A binder to this site on an HPF/RaiA family ribosome-associated protein from Alphaproteobacteria faced a mixed chemical problem. Strands bearing charged and polar side chains lay beside a glycine-containing loop, a helix and a basic tail. Covering such a surface strips water from polar groups, which then need new partners.

Target sequence: MLVQINSDNNINAGEGFIADIEANLRERLSRYEDRLTRVEVHLRDVNAASNVGDDKQCTIEVRPNGLGPLTVTDAAGTVPQALAGATSKVLVALERTFGKLTSRKGH

Starting antibody Fv: VH: EVQLVQSGAEVKKPGSSVKVSCKASGYSFNSYFLSWVRQAPGQGLEWMGEISPGTGKPYYAQKFQGRVTITADESTSTAYMELSSLRSEDTAVYYCARKDHELENAFGYWGQGTLVTVSS VL: NFMLTQPHSVSESPGKTVTISCTRSSGSIDDAGVQWYQQRPGSAPTTVIYRDDERRSGVPDRFSGSIDSSSNSASLTISGLKTEDEADYYCQSYDDDNESSVFGGGTKLTVL

All structures were computed, and the effect of each substitution was inferred from those models rather than measured. Numbering runs sequentially along each chain. Each variant was compared with the parent sequence, meaning the best design up to that point.

## Light-chain Y94D+D96Y

Light-chain Y94 hydrogen-bonded to target R63 and lay against the G66–P69 loop, while light-chain D96 touched target N65 and bonded to the G66 backbone. Predicted binding was severely impaired, and the variant could not be placed reliably on the target. Disrupted loop recognition was a plausible cause, though neither substitution was isolated.

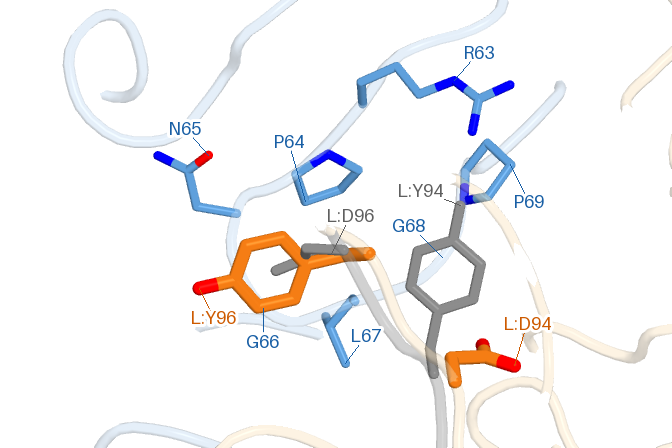
Light-chain Y94D+D96Y beside target R63–P69, with old side chains gray, new ones orange and target residues blue. Throughout, dashed lines are the polar contacts of just the one model drawn; the text counts only contacts that most of the models share.

## Heavy-chain F33W+K57R+K99S, light-chain Y94R

Heavy-chain F33 rested on target E61 and P69–T71, heavy-chain K57 paired with target E40 near R38, and heavy-chain K99 grazed target P69. Replacing these along with the loop-covering light-chain Y94 sharply reduced expected binding. No dependable complex emerged, although an arginine beside target R63 could have been repelled.

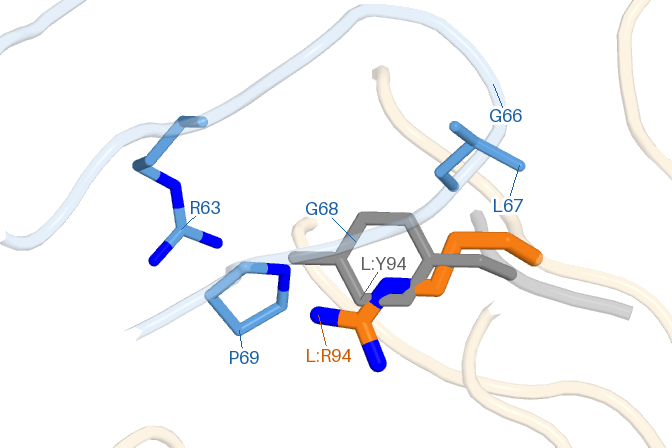
Light-chain Y94R beside target R63 and G66–P69.

## Light-chain D96H

Histidine replaced the aspartate that met target N65 and G66. When this was modelled, the complex was destabilized. The histidine lay on target G66 and L67 and bonded to the L67 backbone, which lost its bond to heavy-chain N105. Light-chain A32 and R51 also lost contacts, suggesting that the larger ring disturbed the surrounding fit.

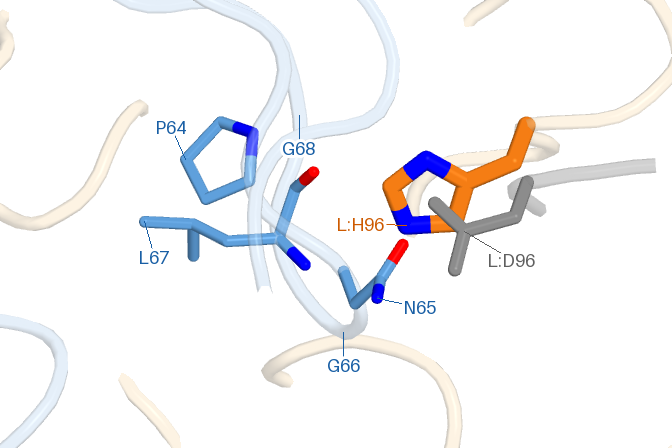
Light-chain D96H beside target P64–G68.

## Heavy-chain K99M, light-chain D96Y

Both original residues bordered the target loop, the lysine brushing P69 and the aspartate bonding to G66. The effect on predicted binding was a large reduction, with no reliable binding geometry. Bulk at light-chain 96 was again suspect, but the methionine could have contributed.

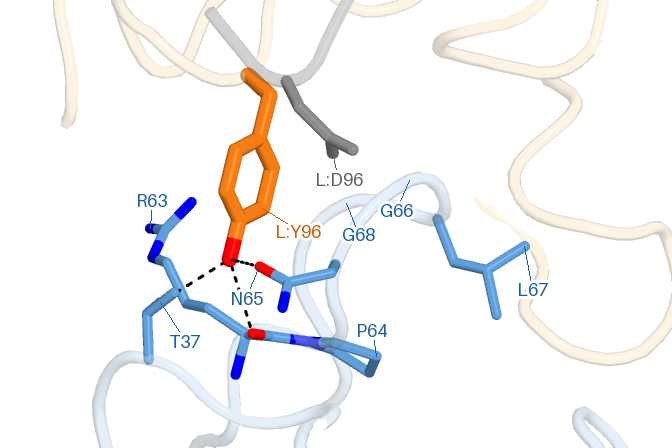
Light-chain D96Y beside target T37 and R63–G68.

## Heavy-chain Y59D

The tyrosine hydrogen-bonded to target E61 and R63 and leaned on the latter. The variant was predicted to bind about as well as the parent sequence, which was retained. Aspartate formed a salt bridge with target R63, perhaps compensating for the lost tyrosine contacts.

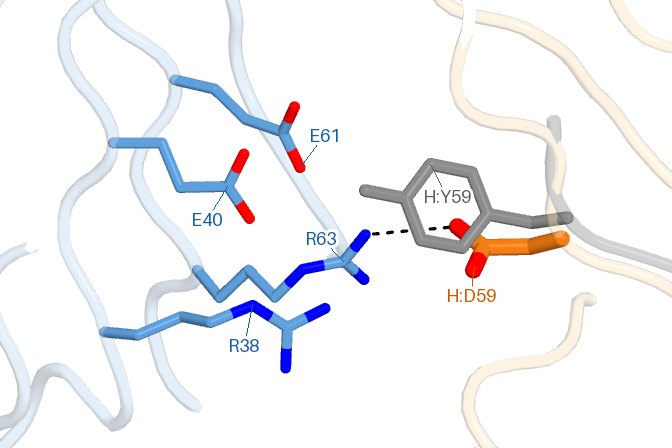
Heavy-chain Y59D beside target R38, E40, E61 and R63.

## Heavy-chain E50D+G54P+T55I, light-chain D96A

Heavy-chain E50 skimmed target P69, heavy-chain G54 and T55 skimmed the target strands around H42 and T59, and light-chain D96 met the loop. Computed binding was far worse than that of the parent sequence. No trustworthy complex was available to explain this, although proline cannot adopt many backbone conformations open to glycine.

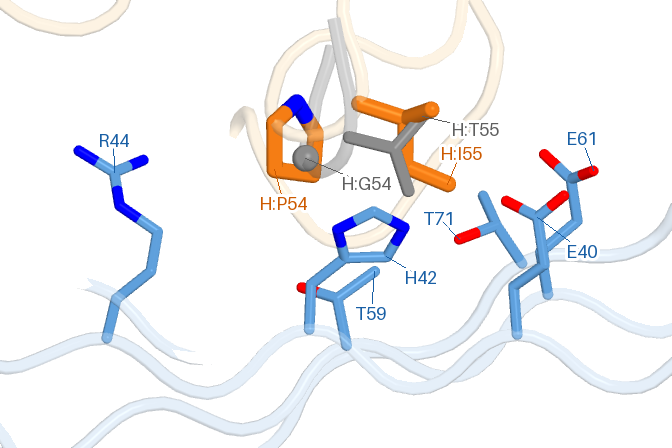
Heavy-chain G54P+T55I beside target H42, R44, T59 and E61.

## Heavy-chain S31N, light-chain D31H+R51E+Y94T

Heavy-chain S31 grazed target T71–T73, and light-chain D31 grazed target G66. Light-chain R51 contacted target T97, K100 and L101, while light-chain Y94 covered the loop. Predicted binding was greatly impaired, and the model gave no credible arrangement. Losing helix and loop contacts together may have been responsible.

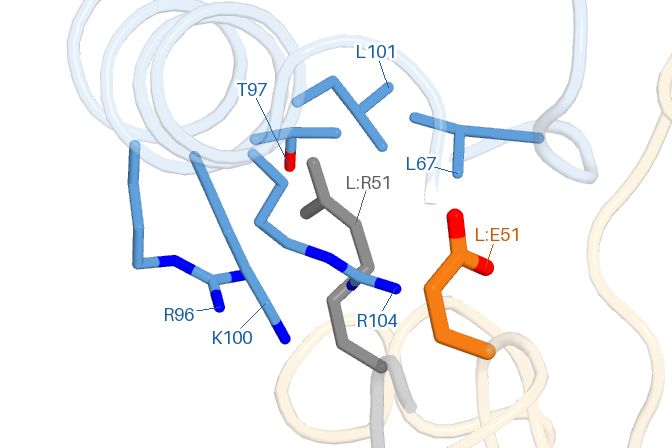
Light-chain R51E beside target R96, T97, K100, L101 and R104.

## Heavy-chain S52N

The serine made only glancing contact with target E61 and T71. The substitution greatly improved predicted binding and entered the parent sequence. Asparagine hydrogen-bonded to both residues and pressed against T71. Its longer side chain, carrying both a donor and an acceptor, probably reached polar partners that serine could not. Nearby, heavy-chain T55 settled onto target T59, although heavy-chain N30 lost its bond to target Q57.

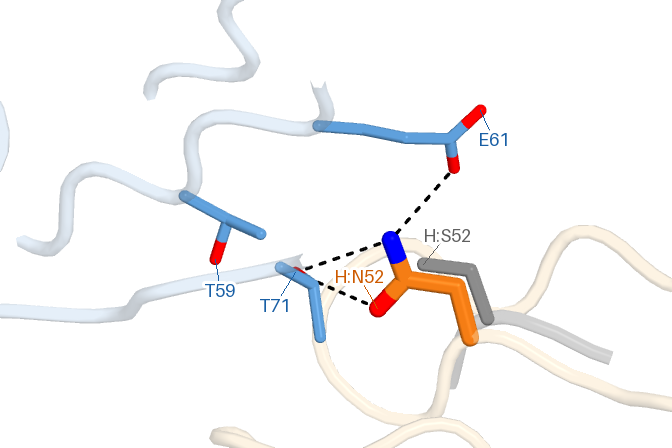
Heavy-chain S52N beside target T59, E61 and T71.

## Heavy-chain Y32Q+T55W, light-chain D53Q+D96M

Heavy-chain Y32 brushed target T71, and heavy-chain T55 rested on target H42 and T59. Light-chain D53 paired with target R104, and light-chain D96 bonded to target G66. The modelled complex was destabilized. Tryptophan contacted target E40 and bonded to H42, but the salt bridge and hydrogen bond of the two aspartates disappeared, possibly outweighing that gain.

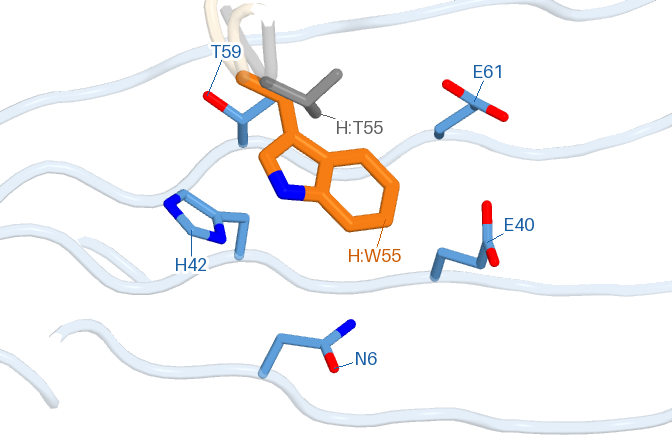
Heavy-chain T55W beside target E40, H42 and T59.

## Heavy-chain N30Y+H101W, light-chain Y94S+E99W

Heavy-chain N30 and H101 touched target T73 and L70, respectively. Light-chain Y94 engaged target R63 and the loop, and light-chain E99 formed salt bridges with target R38 and R63. The predicted effect was a large reduction in binding. All three new aromatic residues found contacts, but the serine had no steady partner and both salt bridges vanished. Added packing apparently could not replace the interactions around target R63.

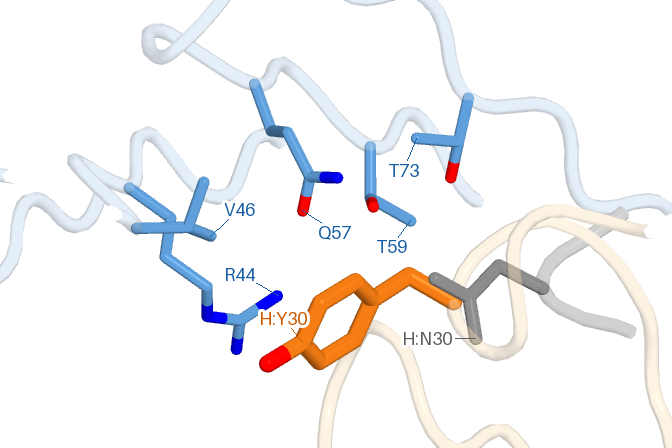
Heavy-chain N30Y beside target R44, Q57 and T73.

## Heavy-chain N30L, light-chain G33V

The asparagine touched target T73 and bonded to it through its own backbone, while the glycine shared a backbone hydrogen bond with target G66. The variant was predicted to be the stronger binder, and both substitutions were carried forward. Leucine stayed against target T73 without the bond. Valine kept its backbone bond and also reached target L67. This nonpolar contact offered a likely explanation, though the two contributions were not separated.

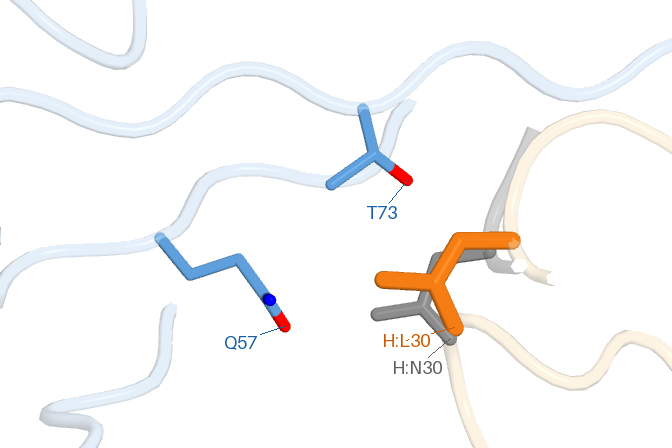
Heavy-chain N30L beside target Q57 and T73.

## Light-chain D96T+E99Q

The aspartate contacted target N65 and G66, and the glutamate bridged target R38 and R63. Expected binding was far worse than that of the parent sequence. Threonine made no steady contact, and glutamine offered only a hydrogen bond to target R63. Removing negative charge beside two arginines was probably costly, although contacts elsewhere were also lost.

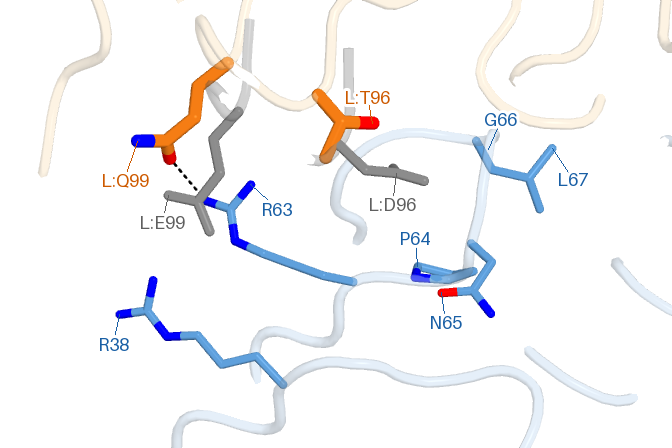
Light-chain D96T+E99Q beside target R38 and R63–L67.

## Heavy-chain S31N, light-chain I29V+D30S+D52E

Heavy-chain S31 skimmed target T71. Light-chain D30 and D52 hydrogen-bonded to target H107, which light-chain I29 grazed. Predicted binding was essentially unchanged, and the parent sequence stood. Asparagine bonded to the target T73 backbone while the H107 contacts disappeared, so either the changes cancelled or these contacts mattered little.

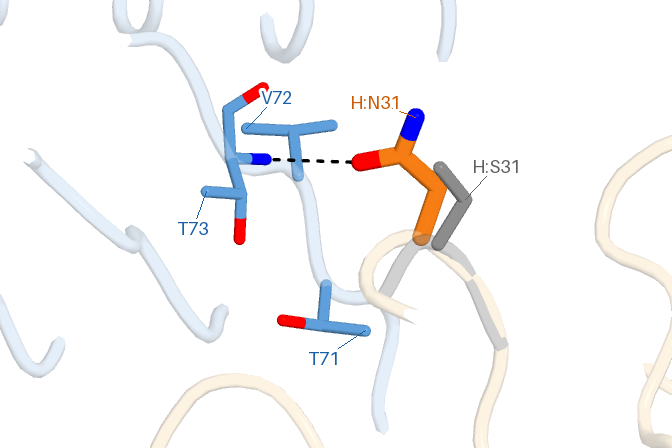
Heavy-chain S31N beside target T71–T73.

## Heavy-chain S31D+Y59N+E102W+E104G

Heavy-chain S31 brushed target T71, and heavy-chain Y59 contacted target E61 and R63. Heavy-chain E102 grazed target K100, with which heavy-chain E104 formed a salt bridge. The variant improved computed binding and became the parent sequence.

Aspartate bonded to the target T73 backbone and paired with K89, and tryptophan lay against target R96. Asparagine and glycine made little or no contact, but heavy-chain F33 and N105 gained packing on target L70 and T97, respectively. A closer fit along the helix may have outweighed the lost interactions, though no single substitution could be credited.

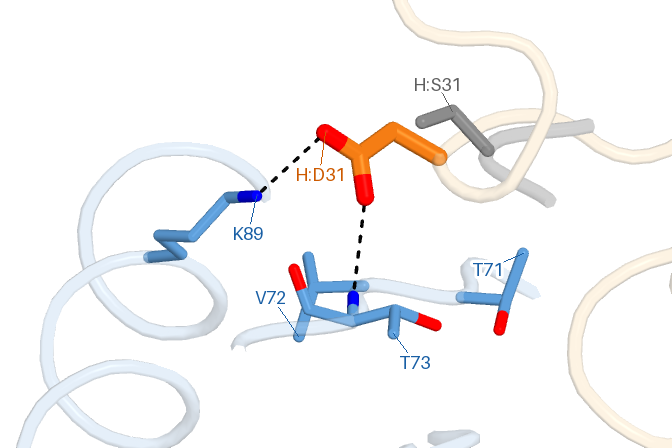
Heavy-chain S31D beside target T71–T73 and K89.

## Heavy-chain W102R, light-chain R51S

Heavy-chain W102 rested on target R96. Light-chain R51 bonded to the target backbone at R96 and T97 and touched F98 and L101. The modelled complex was about as stable as before, and neither substitution was kept. The new arginine still lay against target R96 despite their like charges, and serine still touched target L101. New contacts from heavy-chain H101 to the target helix may have offset the losses.

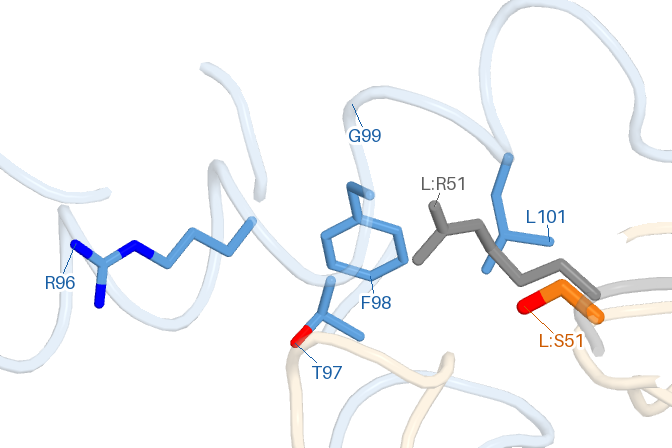
Light-chain R51S beside target R96–G99 and L101.

## Light-chain V33E+Y94L

The valine contacted target G66, L67 and L101, while the tyrosine bonded to target R63 and covered L67–P69. The effect was a steep fall in predicted binding. Glutamate paired with target R104, but light-chain D30 lost that same partner. Leucine stayed on the loop without bonding to target R63. Both the missing bond and a charge placed beside target leucines could have contributed.

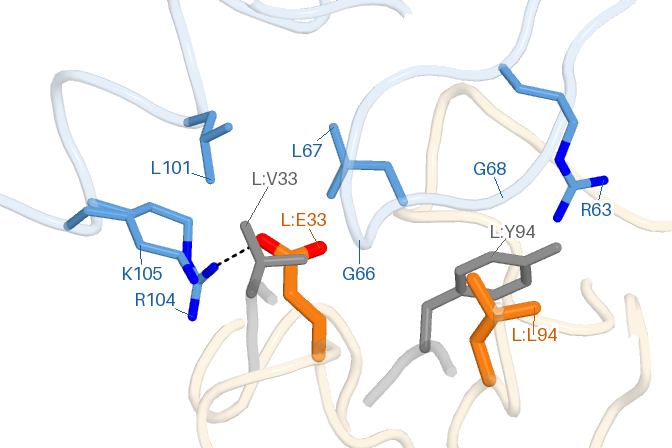
Light-chain V33E+Y94L beside target R63, L67, L101 and R104.

## Light-chain D31Q+D96S

Light-chain D31 shared a backbone bond with target G106, and light-chain D96 met target N65 and G66. The variant was predicted to be a comparable binder and was not adopted. Glutamine only brushed target G66, and serine had no steady contact. The earlier histidine penalty at light-chain 96 therefore probably reflected a poor fit more than the absence of aspartate.

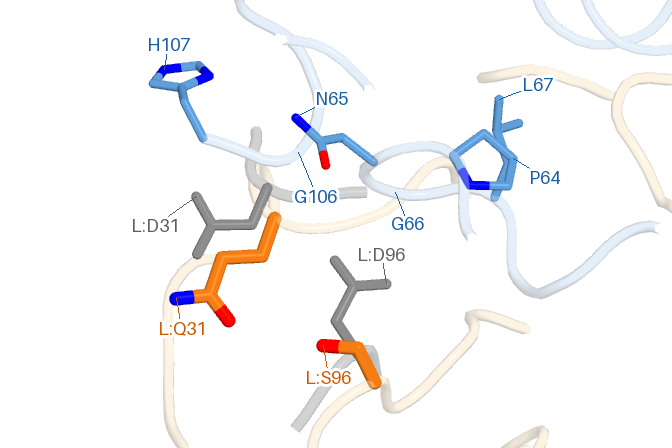
Light-chain D31Q+D96S beside target N65, G66, G106 and H107.

## Heavy-chain K99L+H101W+W102E+L103E

Heavy-chain K99 skimmed the target loop, heavy-chain H101 shared a backbone bond with target T97, and heavy-chain W102 lay on target R96. Heavy-chain L103 had no steady partner. Predicted binding was on par with that of the parent sequence, which was kept. The new leucine touched target P69, and the new tryptophan covered target L70, A93 and R96, while the glutamates made little or no contact. With packing lost elsewhere, the interface seemed to have traded contacts of similar worth.

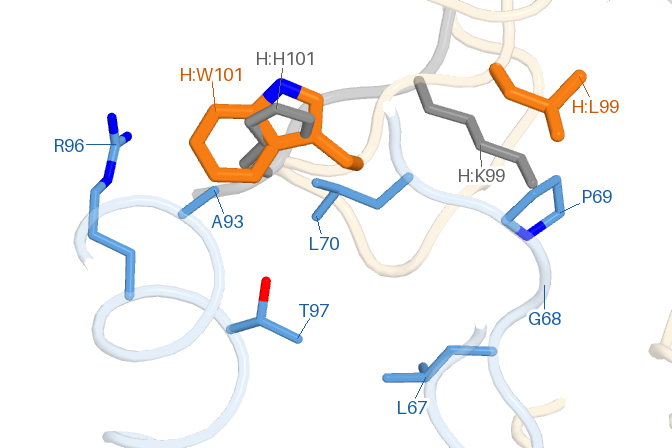
Heavy-chain K99L+H101W beside target P69, L70, A93 and R96.

## What the predictions favored

The best design carried heavy-chain N30L+S31D+S52N+Y59N+E102W+E104G and light-chain G33V, and its predicted binding was far better than that of the start.

Final sequence: VH: EVQLVQSGAEVKKPGSSVKVSCKASGYSFLDYFLSWVRQAPGQGLEWMGEINPGTGKPNYAQKFQGRVTITADESTSTAYMELSSLRSEDTAVYYCARKDHWLGNAFGYWGQGTLVTVSS VL: NFMLTQPHSVSESPGKTVTISCTRSSGSIDDAVVQWYQQRPGSAPTTVIYRDDERRSGVPDRFSGSIDSSSNSASLTISGLKTEDEADYYCQSYDDDNESSVFGGGTKLTVL

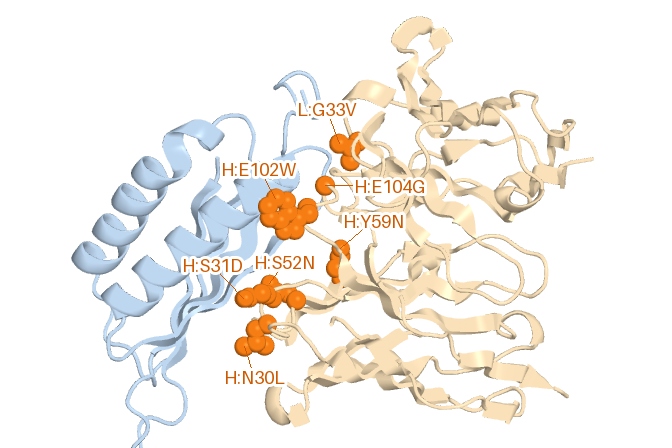
The final complex, with the target pale blue, the binder pale orange and side chains that differ from the start as orange spheres.

On the target strands, the predictions favored polar side chains with sufficient reach. Asparagine at heavy-chain 52, bonding to target E61 and T71, gave the only gain traced to a single substitution. Heavy-chain F33 supplied aromatic packing nearby, and the amide of heavy-chain N105 bonded to the target loop backbone, though neither was tested alone.

Around target R63, they favored tyrosine at light-chain 94 and glutamate at light-chain 99. Every variant replacing either was predicted to bind far worse, although each also carried other substitutions. Favorable combinations included a small nonpolar residue at light-chain 33 against target L67, leucine at heavy-chain 30, and aspartate at heavy-chain 31 opposite target K89. Heavy-chain 59 and 102 and the contacts with the tip of the target's tail appeared more permissive.

The predictions argued against bulk at light-chain 96, against removing the negative charge facing target R38 and R63, and against adding large rings at the expense of well-placed polar contacts.